Client: The site is a mostly helical surface where exposed aromatic and aliphatic side chains sit among charged ones. How does a binder cover the greasy parts while satisfying the polar groups beside them? My target is a RelE/ParE family toxin of a type II toxin-antitoxin system, from the Rhizobium/Agrobacterium group.

Target: MGADGEREFRISPFAQRDLEDIWSFTVDKWSWEQAGKYHADLLRVFAQLVSGQMKGREVDVRTGYRKYPVGSHFVFYRPRSYGIEIIRVLHRRMDVSRHL

Starting nanobody: QVQLVESGGGLVQAGGSLRLSCAASGRTFSILPMGWFRQAPGKEREFVAAIGWSSGTPYYADSVKGRFTISRDNAKNTVYLQMNSLKPEDTAVYYCAAKTYYADVGDPNDLPEYWGQGTQVTVSS

The two are predicted to dock like this:
């Protein structure tokens, strides 16, 4: 078979802004070091989801989406031919139906 | 891989100004958190300023607020540090830093932080 040699994650424009908001909040509240650590933790989870080391749960309100918790947030993603697409990174208390 | 190259350092009298540049290459610039640090002889490296990749909201150490301005030009993959009202205490090697994006390293468990080589800023009285 040898279809795809390497699977990857891609980050949607909305998720890119989500990540910046999280990083900005963390830099402002804590430090570059803490913001960098949390940012790296998020990216590491993206890599683990694409590799299959971690798998999120199905999202009831949106067929095909999965969510995985990281710290105070959920990572929302979906399968794609190239691997996965990171759809949103939302705080665990946010109303998912309004943001998906 | 991200490569960072600083420039713009030099010798300047107190009260003067310098503008540092940090050119990023090798990968897309679009979601890299970036910042400036400095290290004076015999001291630990300290945070100076940081900037996000989309809104460009800056963050500063208290010691430089009101005198330094960080900015970012994503079209040129470059971050700037405008330093005004320089003081002898600002003398240091200034380093540009960026956090990695997973695609740059290929290993999901190895997400390194990138640093430039540094540029010397010397402020004389």
């Amino acid at each position: 078979m040898g279809a795809d040699g390497e699977r990857e994650f891609r980050i949607s424009p909305f998720a890119q802004r989500d990540l910046e908001d999280i990083w900005s909040f963390t830099v402002d509240k804590w430090s570059w070091e803490q913001a960098g650590k949390y940012h790296a933790d998020l990216l590491r989870v993206f890599a683990q989801l694409v590799s299959g080391q971690m798998k999120g749960r199905e999202v009831d309100v949106r067929t095909g989406y999965r969510k995985y918790p990281v710290g105070s947030h959920f990572v929302f993603y979906r399968p794609r031919s190239y691997g996965i697409e990171i759809i949103r990174v939302l705080h665990r208390r946010m109303d998912v139906s309004r943001h998906l | 891989q991200v490569q960072l190259v600083e420039s713009g350092g030099g010798l300047v009298q107190a009260g003067g100004s310098l503008r540092l540049s940090c050119a990023a290459s090798g990968r897309t610039f679009s979601i890299l958190p970036m910042g400036w640090f400095r290290q004076a002889p015999g001291k630990e490296r300290e945070f100076v300023a940081a900037i996000g990749w989309s809104s460009g909201t800056p963050y500063y150490a208290d010691s430089v607020k009101g005198r330094f301005t960080i900015s970012r030009d994503n079209a040129k993959n470059t971050v700037y540090l405008q330093m005004n009202s320089l003081k002898p205490e600002d003398t240091a090697v200034y380093y540009c830093a960026a956090k990695t994006y997973y695609a740059d390293v290929g290993d999901p468990n190895d997400l390194p932080e990138y640093w430039g080589q540094g540029t010397q800023v010397t402020v004389s009285s």

Consultant: All structures and binding effects here are computed, and would need experiments to confirm them. Numbering is sequential along each chain, not by an antibody scheme. Each trial makes replacements in the incumbent, the best binder so far.

Client: Compared with the starting design, do P33M, S55D, P108V and E113L improve binding?

Consultant: No, predicted binding declines sharply, and no reliable pose emerges. Originally the binder's P33 rests on target W23 and H39, its S55 backbone hydrogen-bonds to target E20, its E113 hydrogen-bonds to target W32, and its P108 grazes target R44. An aspartate beside E20 may be repelled, but no replacement is isolated.

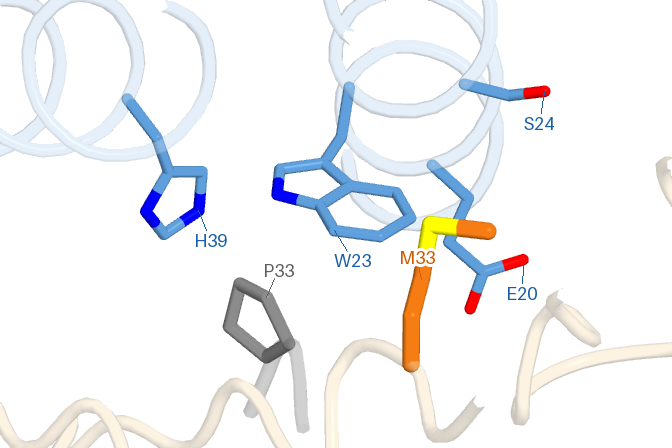
P33M near target E20, W23 and H39, with the old side chain gray, the new one orange and target residues blue. Each close-up shows one of several predicted models, with close polar atoms joined by dashes; the text goes by what most predictions agree on, which may be fewer bonds.

Client: With S55R, K99Y and Y101F, would the binder hold on more firmly?

Consultant: Yes, more firmly by prediction, and this becomes the incumbent. In CDR2, R55 keeps the backbone bond to target E20 and adds a salt bridge to D21, despite the like-charged R17 nearby. In CDR3, K99 only rests on target G36, whereas Y99 also packs against W23 and W32, hydrogen-bonding to W23 and the backbone of W32 and G36. Binder position 101 moves from target F9 to L43. Charge pairing and aromatic packing plausibly share the credit.

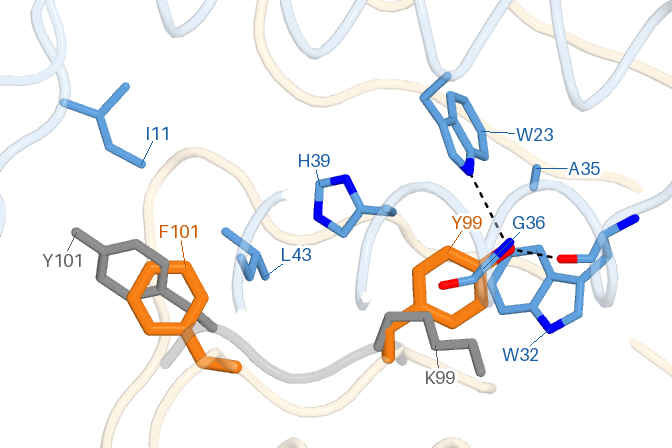
K99Y and Y101F with target W23, W32, G36 and L43.

Client: True or false: adding I51W, G56H, P108Q and E113L makes it bind less tightly.

Consultant: True, far less tightly in the model, with no credible pose. The incumbent's G56 backbone bonds to target E20, its P108 lies against target R44, and its E113 bonds to target W32. Binder I51 only brushes target W23. Replacing glycine may distort the CDR2 turn, though that is inference.

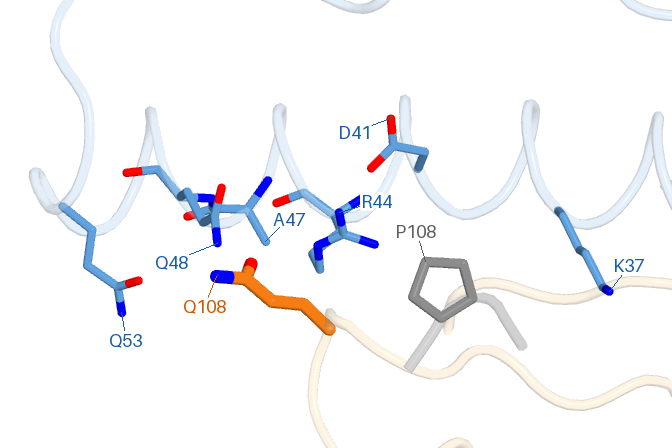
P108Q near target K37, D41 and R44, laid onto the earlier design's pose.

Client: Would I regret ordering I51F, S54Y, R55N and Y59H?

Consultant: Probably; predicted binding gets much worse and the pose is uncertain. All fall in CDR2, where S54 touches target R17 and E20, and Y59 lies along target S24, V27 and D28. Asparagine also cannot keep the binder's R55 salt bridge to target D21.

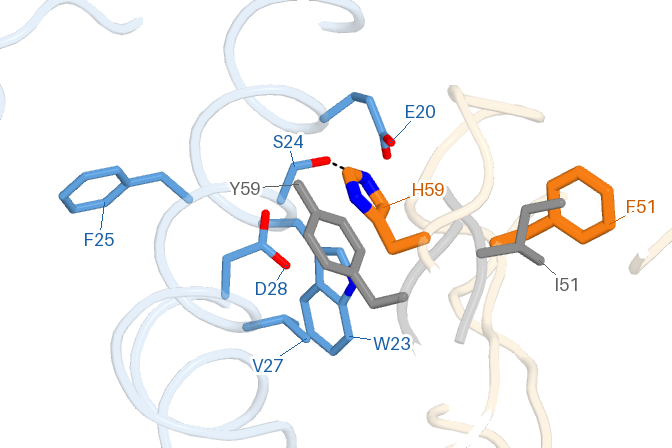
Y59H and I51F with target W23, S24, V27 and D28.

Client: Do P33F and V105Y weaken the interaction?

Consultant: No, the predicted interaction is essentially unaffected, so the incumbent stays. In CDR1, F33 covers target E20, W23 and W32, where proline covers W23 and H39. Binder Y105 reaches target L43, where valine only skims R44. The pose shifts, bringing binder L32 in while I31, F37 and A50 lose contacts, so gains may cancel losses.

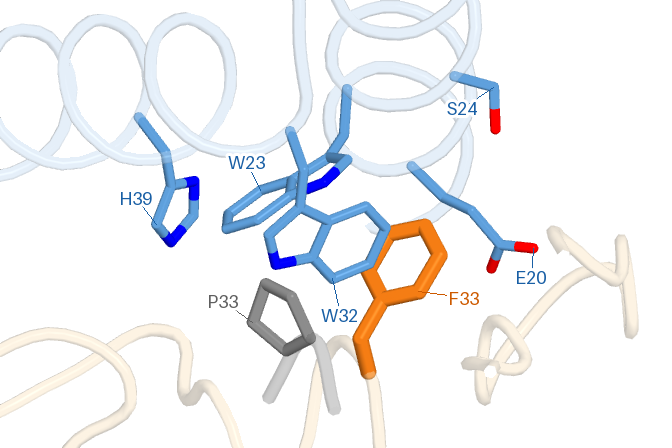
P33F among target E20, W23, W32 and H39.

Client: What are G52M, Y99A, G106D and P108L likely to do to binding?

Consultant: Likely nothing, by prediction, and they are not kept. Binder A99 gives up the tyrosine's contacts, but M52 packs against target E20, W23 and W32, which glycine scarcely reaches. In a shifted pose, binder L108 meets target K37 instead of R44, and D106 makes no lasting contact. Methionine may be compensating for the missing ring.

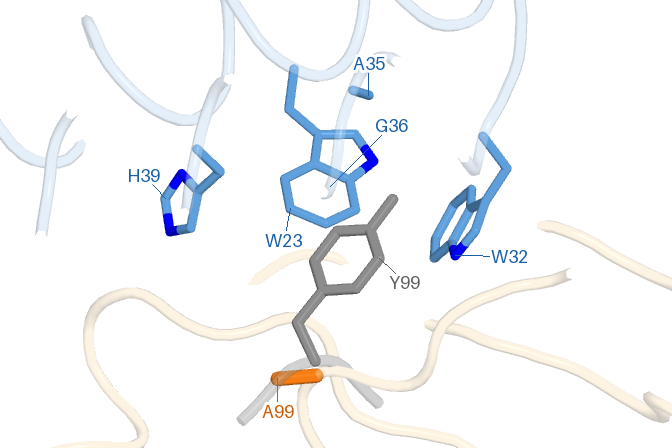
Y99A with target W23, W32 and G36.

Client: Do S54G, Y59D, A98G and Y102H improve on the incumbent?

Consultant: No, computed binding drops steeply, without a trustworthy pose. Binder A98 and Y102 are marginal at the interface, but S54 and Y59 sit directly on the target. An aspartate at 59 would remove the ring from target V27 and bring negative charge near D28, a plausible liability.

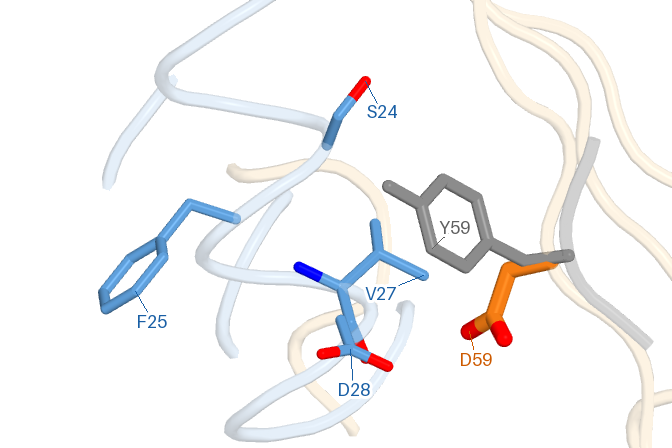
Y59D near target S24, V27 and D28, laid onto the earlier design's pose.

Client: Would I51F, P108W and N109E give a firmer hold?

Consultant: No, a much looser one is predicted, with no settled pose. The incumbent's P108 rests on target R44, while its I51 and N109 only graze target W23 and K37. Those modest contacts don't explain the loss; the larger side chains might disturb the loops.

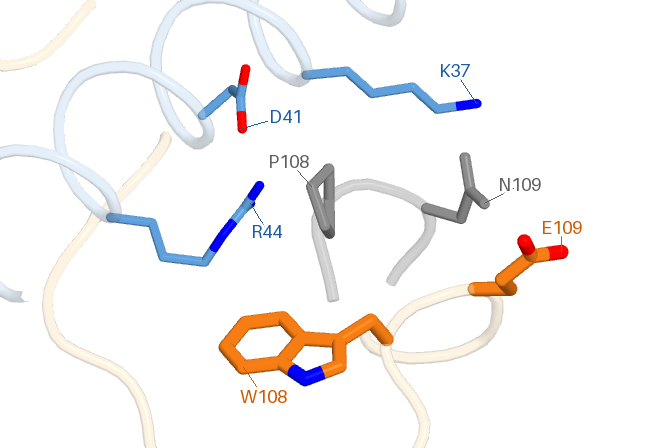
P108W and N109E near target K37, D41 and R44, laid onto the earlier design's pose.

Client: True or false: the G52R and R55M variant binds less tightly.

Consultant: True, much less tightly by prediction, and it cannot be placed reliably. Methionine at binder 55 forfeits the salt bridge to target D21. Arginine at 52 could in principle pair with target E20, but may instead force a charge into the tight space by W23.

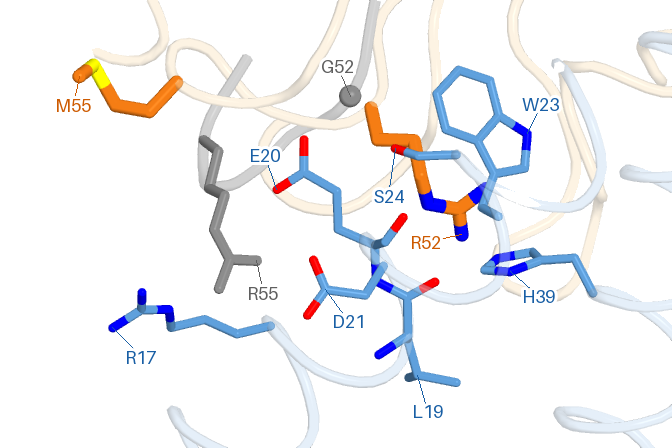
R55M and G52R near target E20, D21 and W23, laid onto the earlier design's pose.

Client: Are S54R, Y99W, P108F and L111E an order I'd regret?

Consultant: Probably; modelled binding is far worse, with no dependable pose. The incumbent's S54 sits against target R17 and E20, so arginine there may meet crowding and like charge. In CDR3, tryptophan lacks the Y99 hydroxyl, phenylalanine replaces the proline on target R44, and glutamate replaces the leucine on target G36. Their effects cannot be separated.

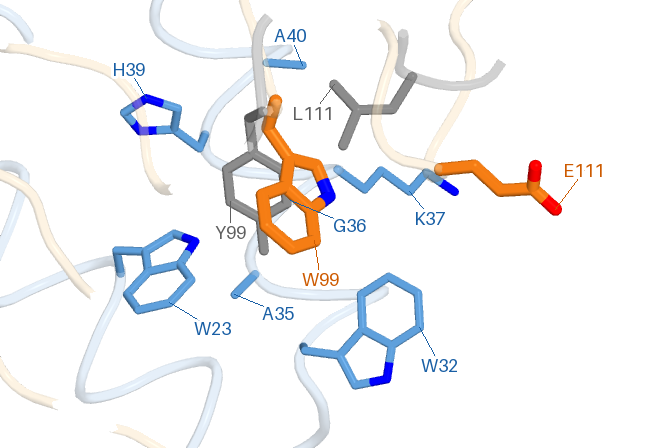
Y99W and L111E with target W23, W32, G36 and K37.

Client: Do S30T and P33L weaken the interaction?

Consultant: No, the predicted interaction tightens greatly, making this the incumbent. Binder L33 packs against target W23 and W32, where proline touches W23 and H39. The pose shifts so that binder L32 covers target E20, W23 and H39. Binder T30 has no lasting contact, and serine only grazes target Q16. Leucine may fit the tryptophans well, but the P33F variant shifts similarly without gain, so contacts explain this only partly.

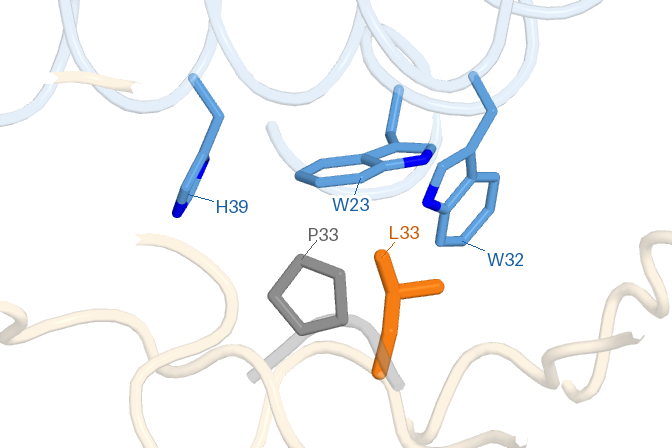
P33L with target W23, W32 and H39.

Client: What are L33P, G52L, G106S and N109D likely to do?

Consultant: Likely enhance binding, the model says, and all pass into the incumbent. Binder L52 packs against target E20, W23 and W32, where glycine hardly touches E20. The restored P33 keeps both tryptophans. As the pose shifts, binder L32 withdraws, and I31 settles on target I11 and Q16 with a backbone bond to H39. Binder S106 and D109 make no stable contact, so filling the space at 52 is the likeliest cause, though it is not isolated.

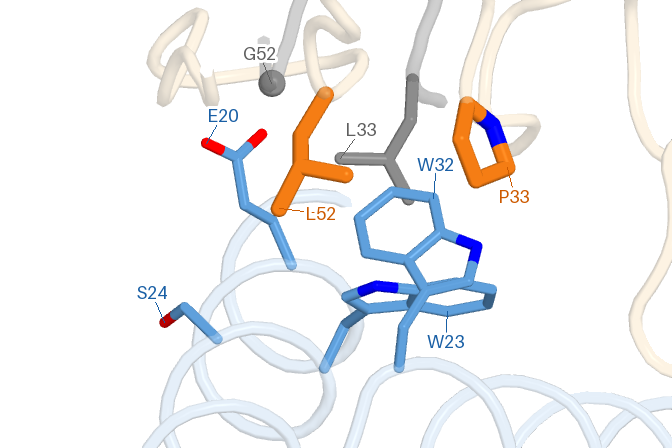
G52L and L33P with target E20, W23 and W32.

Client: Is binding improved by L52D, S54W, P108A and D110Q?

Consultant: No, it declines heavily in the prediction, leaving no convincing pose. Aspartate at binder 52 would set a negative charge against target E20 and the tryptophans, and W54 may crowd target R17 and E20. The incumbent's P108 and D110 only skim target K37 and E33, making them weaker suspects.

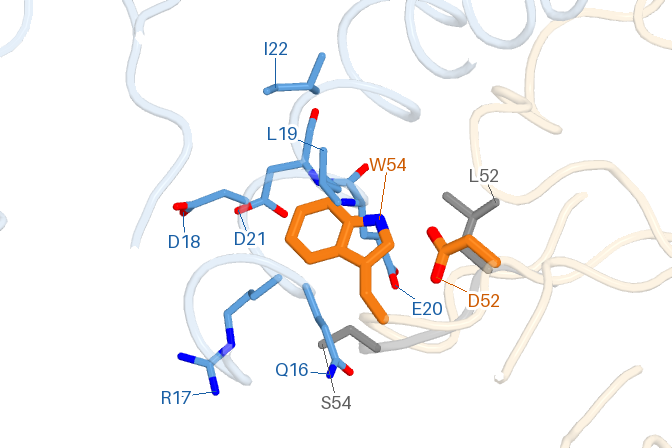
S54W and L52D near target R17, E20 and D21, laid onto the earlier design's pose.

Client: With T30S, P108K and D110L, would it hold more firmly?

Consultant: No, about as firmly as before by prediction, so the incumbent stands. Binder L110 packs against target E33 and K37, more than aspartate manages, and binder D107 gains a salt bridge to K37. Binder K108 finds no steady partner, and position 30 grazes target Q16 either way. Extra contacts at this edge appear to buy little.

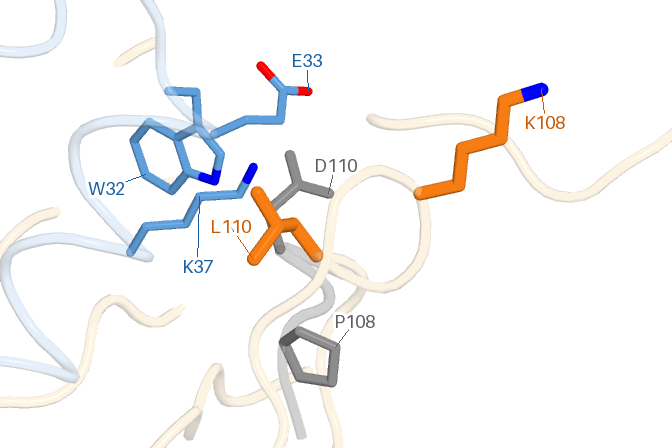
D110L and P108K with target W32, E33 and K37.

Client: True or false: L52V, T57V, Y59S and V105T make it bind less tightly.

Consultant: True, far less tightly as computed. Binder V52 keeps target E20 and W23 but misses W32. Binder V57 loses threonine's side-chain and backbone bonds to E20, and S59 touches target D28 in place of V27 and W32. Position 105 remains peripheral. The pose shifts and binder I31 loses target I11, H39 and L43, so both packing and polar anchoring seem to suffer.

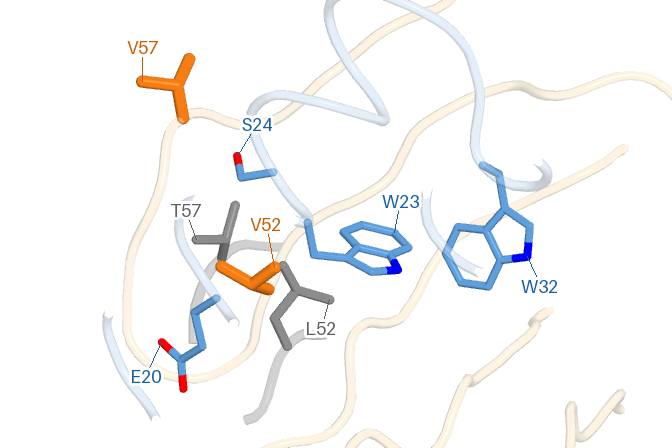
L52V and T57V with target E20, W23, S24 and W32.

Client: Would I regret L52V, Y59V and Y99N?

Consultant: Probably; predicted binding is much worse. Binder V52 again misses target W32, as does V59, which lies along S24, V27 and D28. Binder N99 touches W32, whereas Y99 has no steady contact in the incumbent's present pose. Binder I31 is displaced again. With T57 unchanged here, shortening 52 and 59 looks like the shared problem.

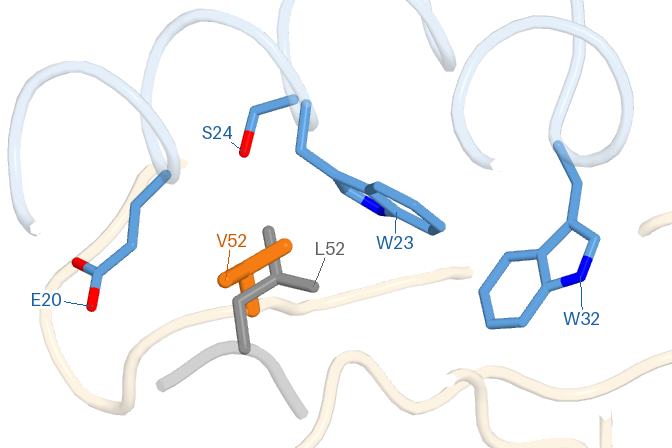
L52V with target E20, W23, S24 and W32.

Client: Do Y59E, Y99D and V105F weaken the interaction?

Consultant: Yes, severely in the model, and no clear pose remains. Glutamate replaces the binder ring that covers target V27 and W32, a poor chemical match for that nonpolar patch. Binder Y99 and V105 contribute little direct contact, though their replacements could also matter.

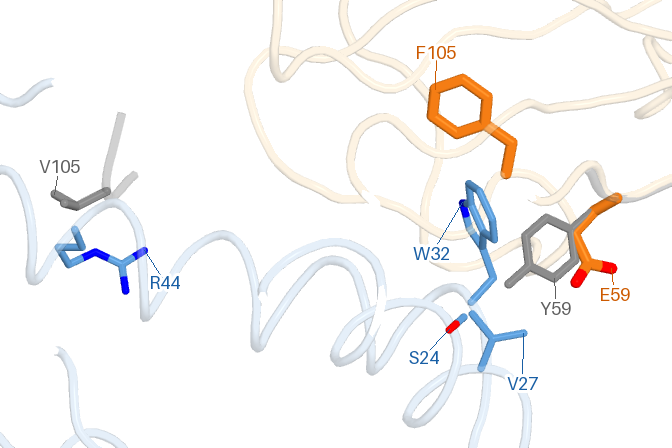
Y59E and V105F near target V27, W32 and R44, laid onto the earlier design's pose.

Client: What are L52K, S54D and V105D likely to do?

Consultant: Likely diminish binding greatly, with the predicted pose unresolved. Lysine puts a charge where the binder's leucine meets target W23 and W32, and aspartate at 54 may repel target E20. Binder V105 only brushes target R44. Position 52 is a suspect, since variants with arginine or aspartate there fare similarly.

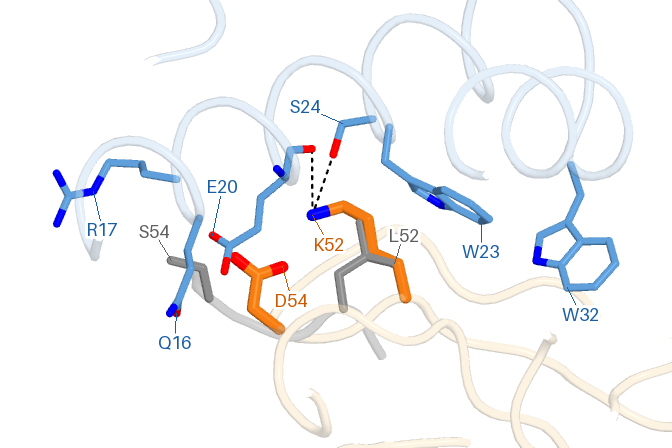
L52K and S54D with target R17, E20, W23 and W32.

Client: Do R55K, Y59W and F101L improve binding over the incumbent?

Consultant: No, predicted binding falls a long way. Binder K55 keeps the salt bridge to target D21 but loses arginine's packing on R17 and E20 and the backbone bond to E20. Binder W59 adds target W23, S24 and a hydrogen bond to D28. Binder L101 leaves target H39, A40 and L43 for I11, Q16 and L19, while I31 loses its hold in the shifted pose. Similar chemistry evidently does not guarantee the same fit.

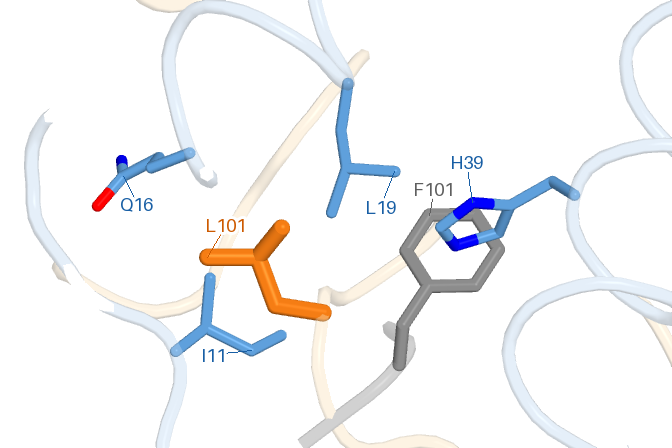
F101L with target I11, Q16, L19 and H39, the old binder laid onto the new pose.

Client: Which design is best overall?

Consultant: The incumbent carrying S30T, G52L, S55R, K99Y, Y101F, G106S and N109D. It is predicted to bind far better than the start, with a confidently modelled interface.

Final nanobody: QVQLVESGGGLVQAGGSLRLSCAASGRTFTILPMGWFRQAPGKEREFVAAILWSRGTPYYADSVKGRFTISRDNAKNTVYLQMNSLKPEDTAVYYCAAYTFYADVSDPDDLPEYWGQGTQVTVSS

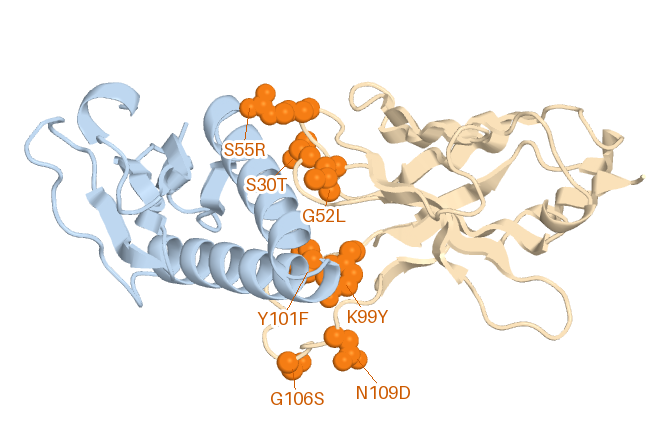
The final complex, target pale blue and binder pale orange, with side chains that differ from the start as orange spheres.

Client: So what does this target want from a binder?

Consultant: The predictions favor nonpolar cover for target W23 and W32, supplied by leucine at binder 52, proline or leucine at 33, and tyrosine at 59, which also covers target V27. Binder W53 packs among target Q16, L19, W23 and H39. Target E20 takes hydrogen bonds from the binder backbone at 53 to 57 and from the T57 side chain, while binder R55 pairs with target D21. Binder I31 and F101 add hydrophobic contact around target I11 and L43.

They disfavor charge or a short valine at binder 52, acidic or small residues at 59, and changes to the compact S54 and G56, while added contacts around 105 to 110 bring no clear gain. Because the replacements come in groups, these single-position preferences remain inferences.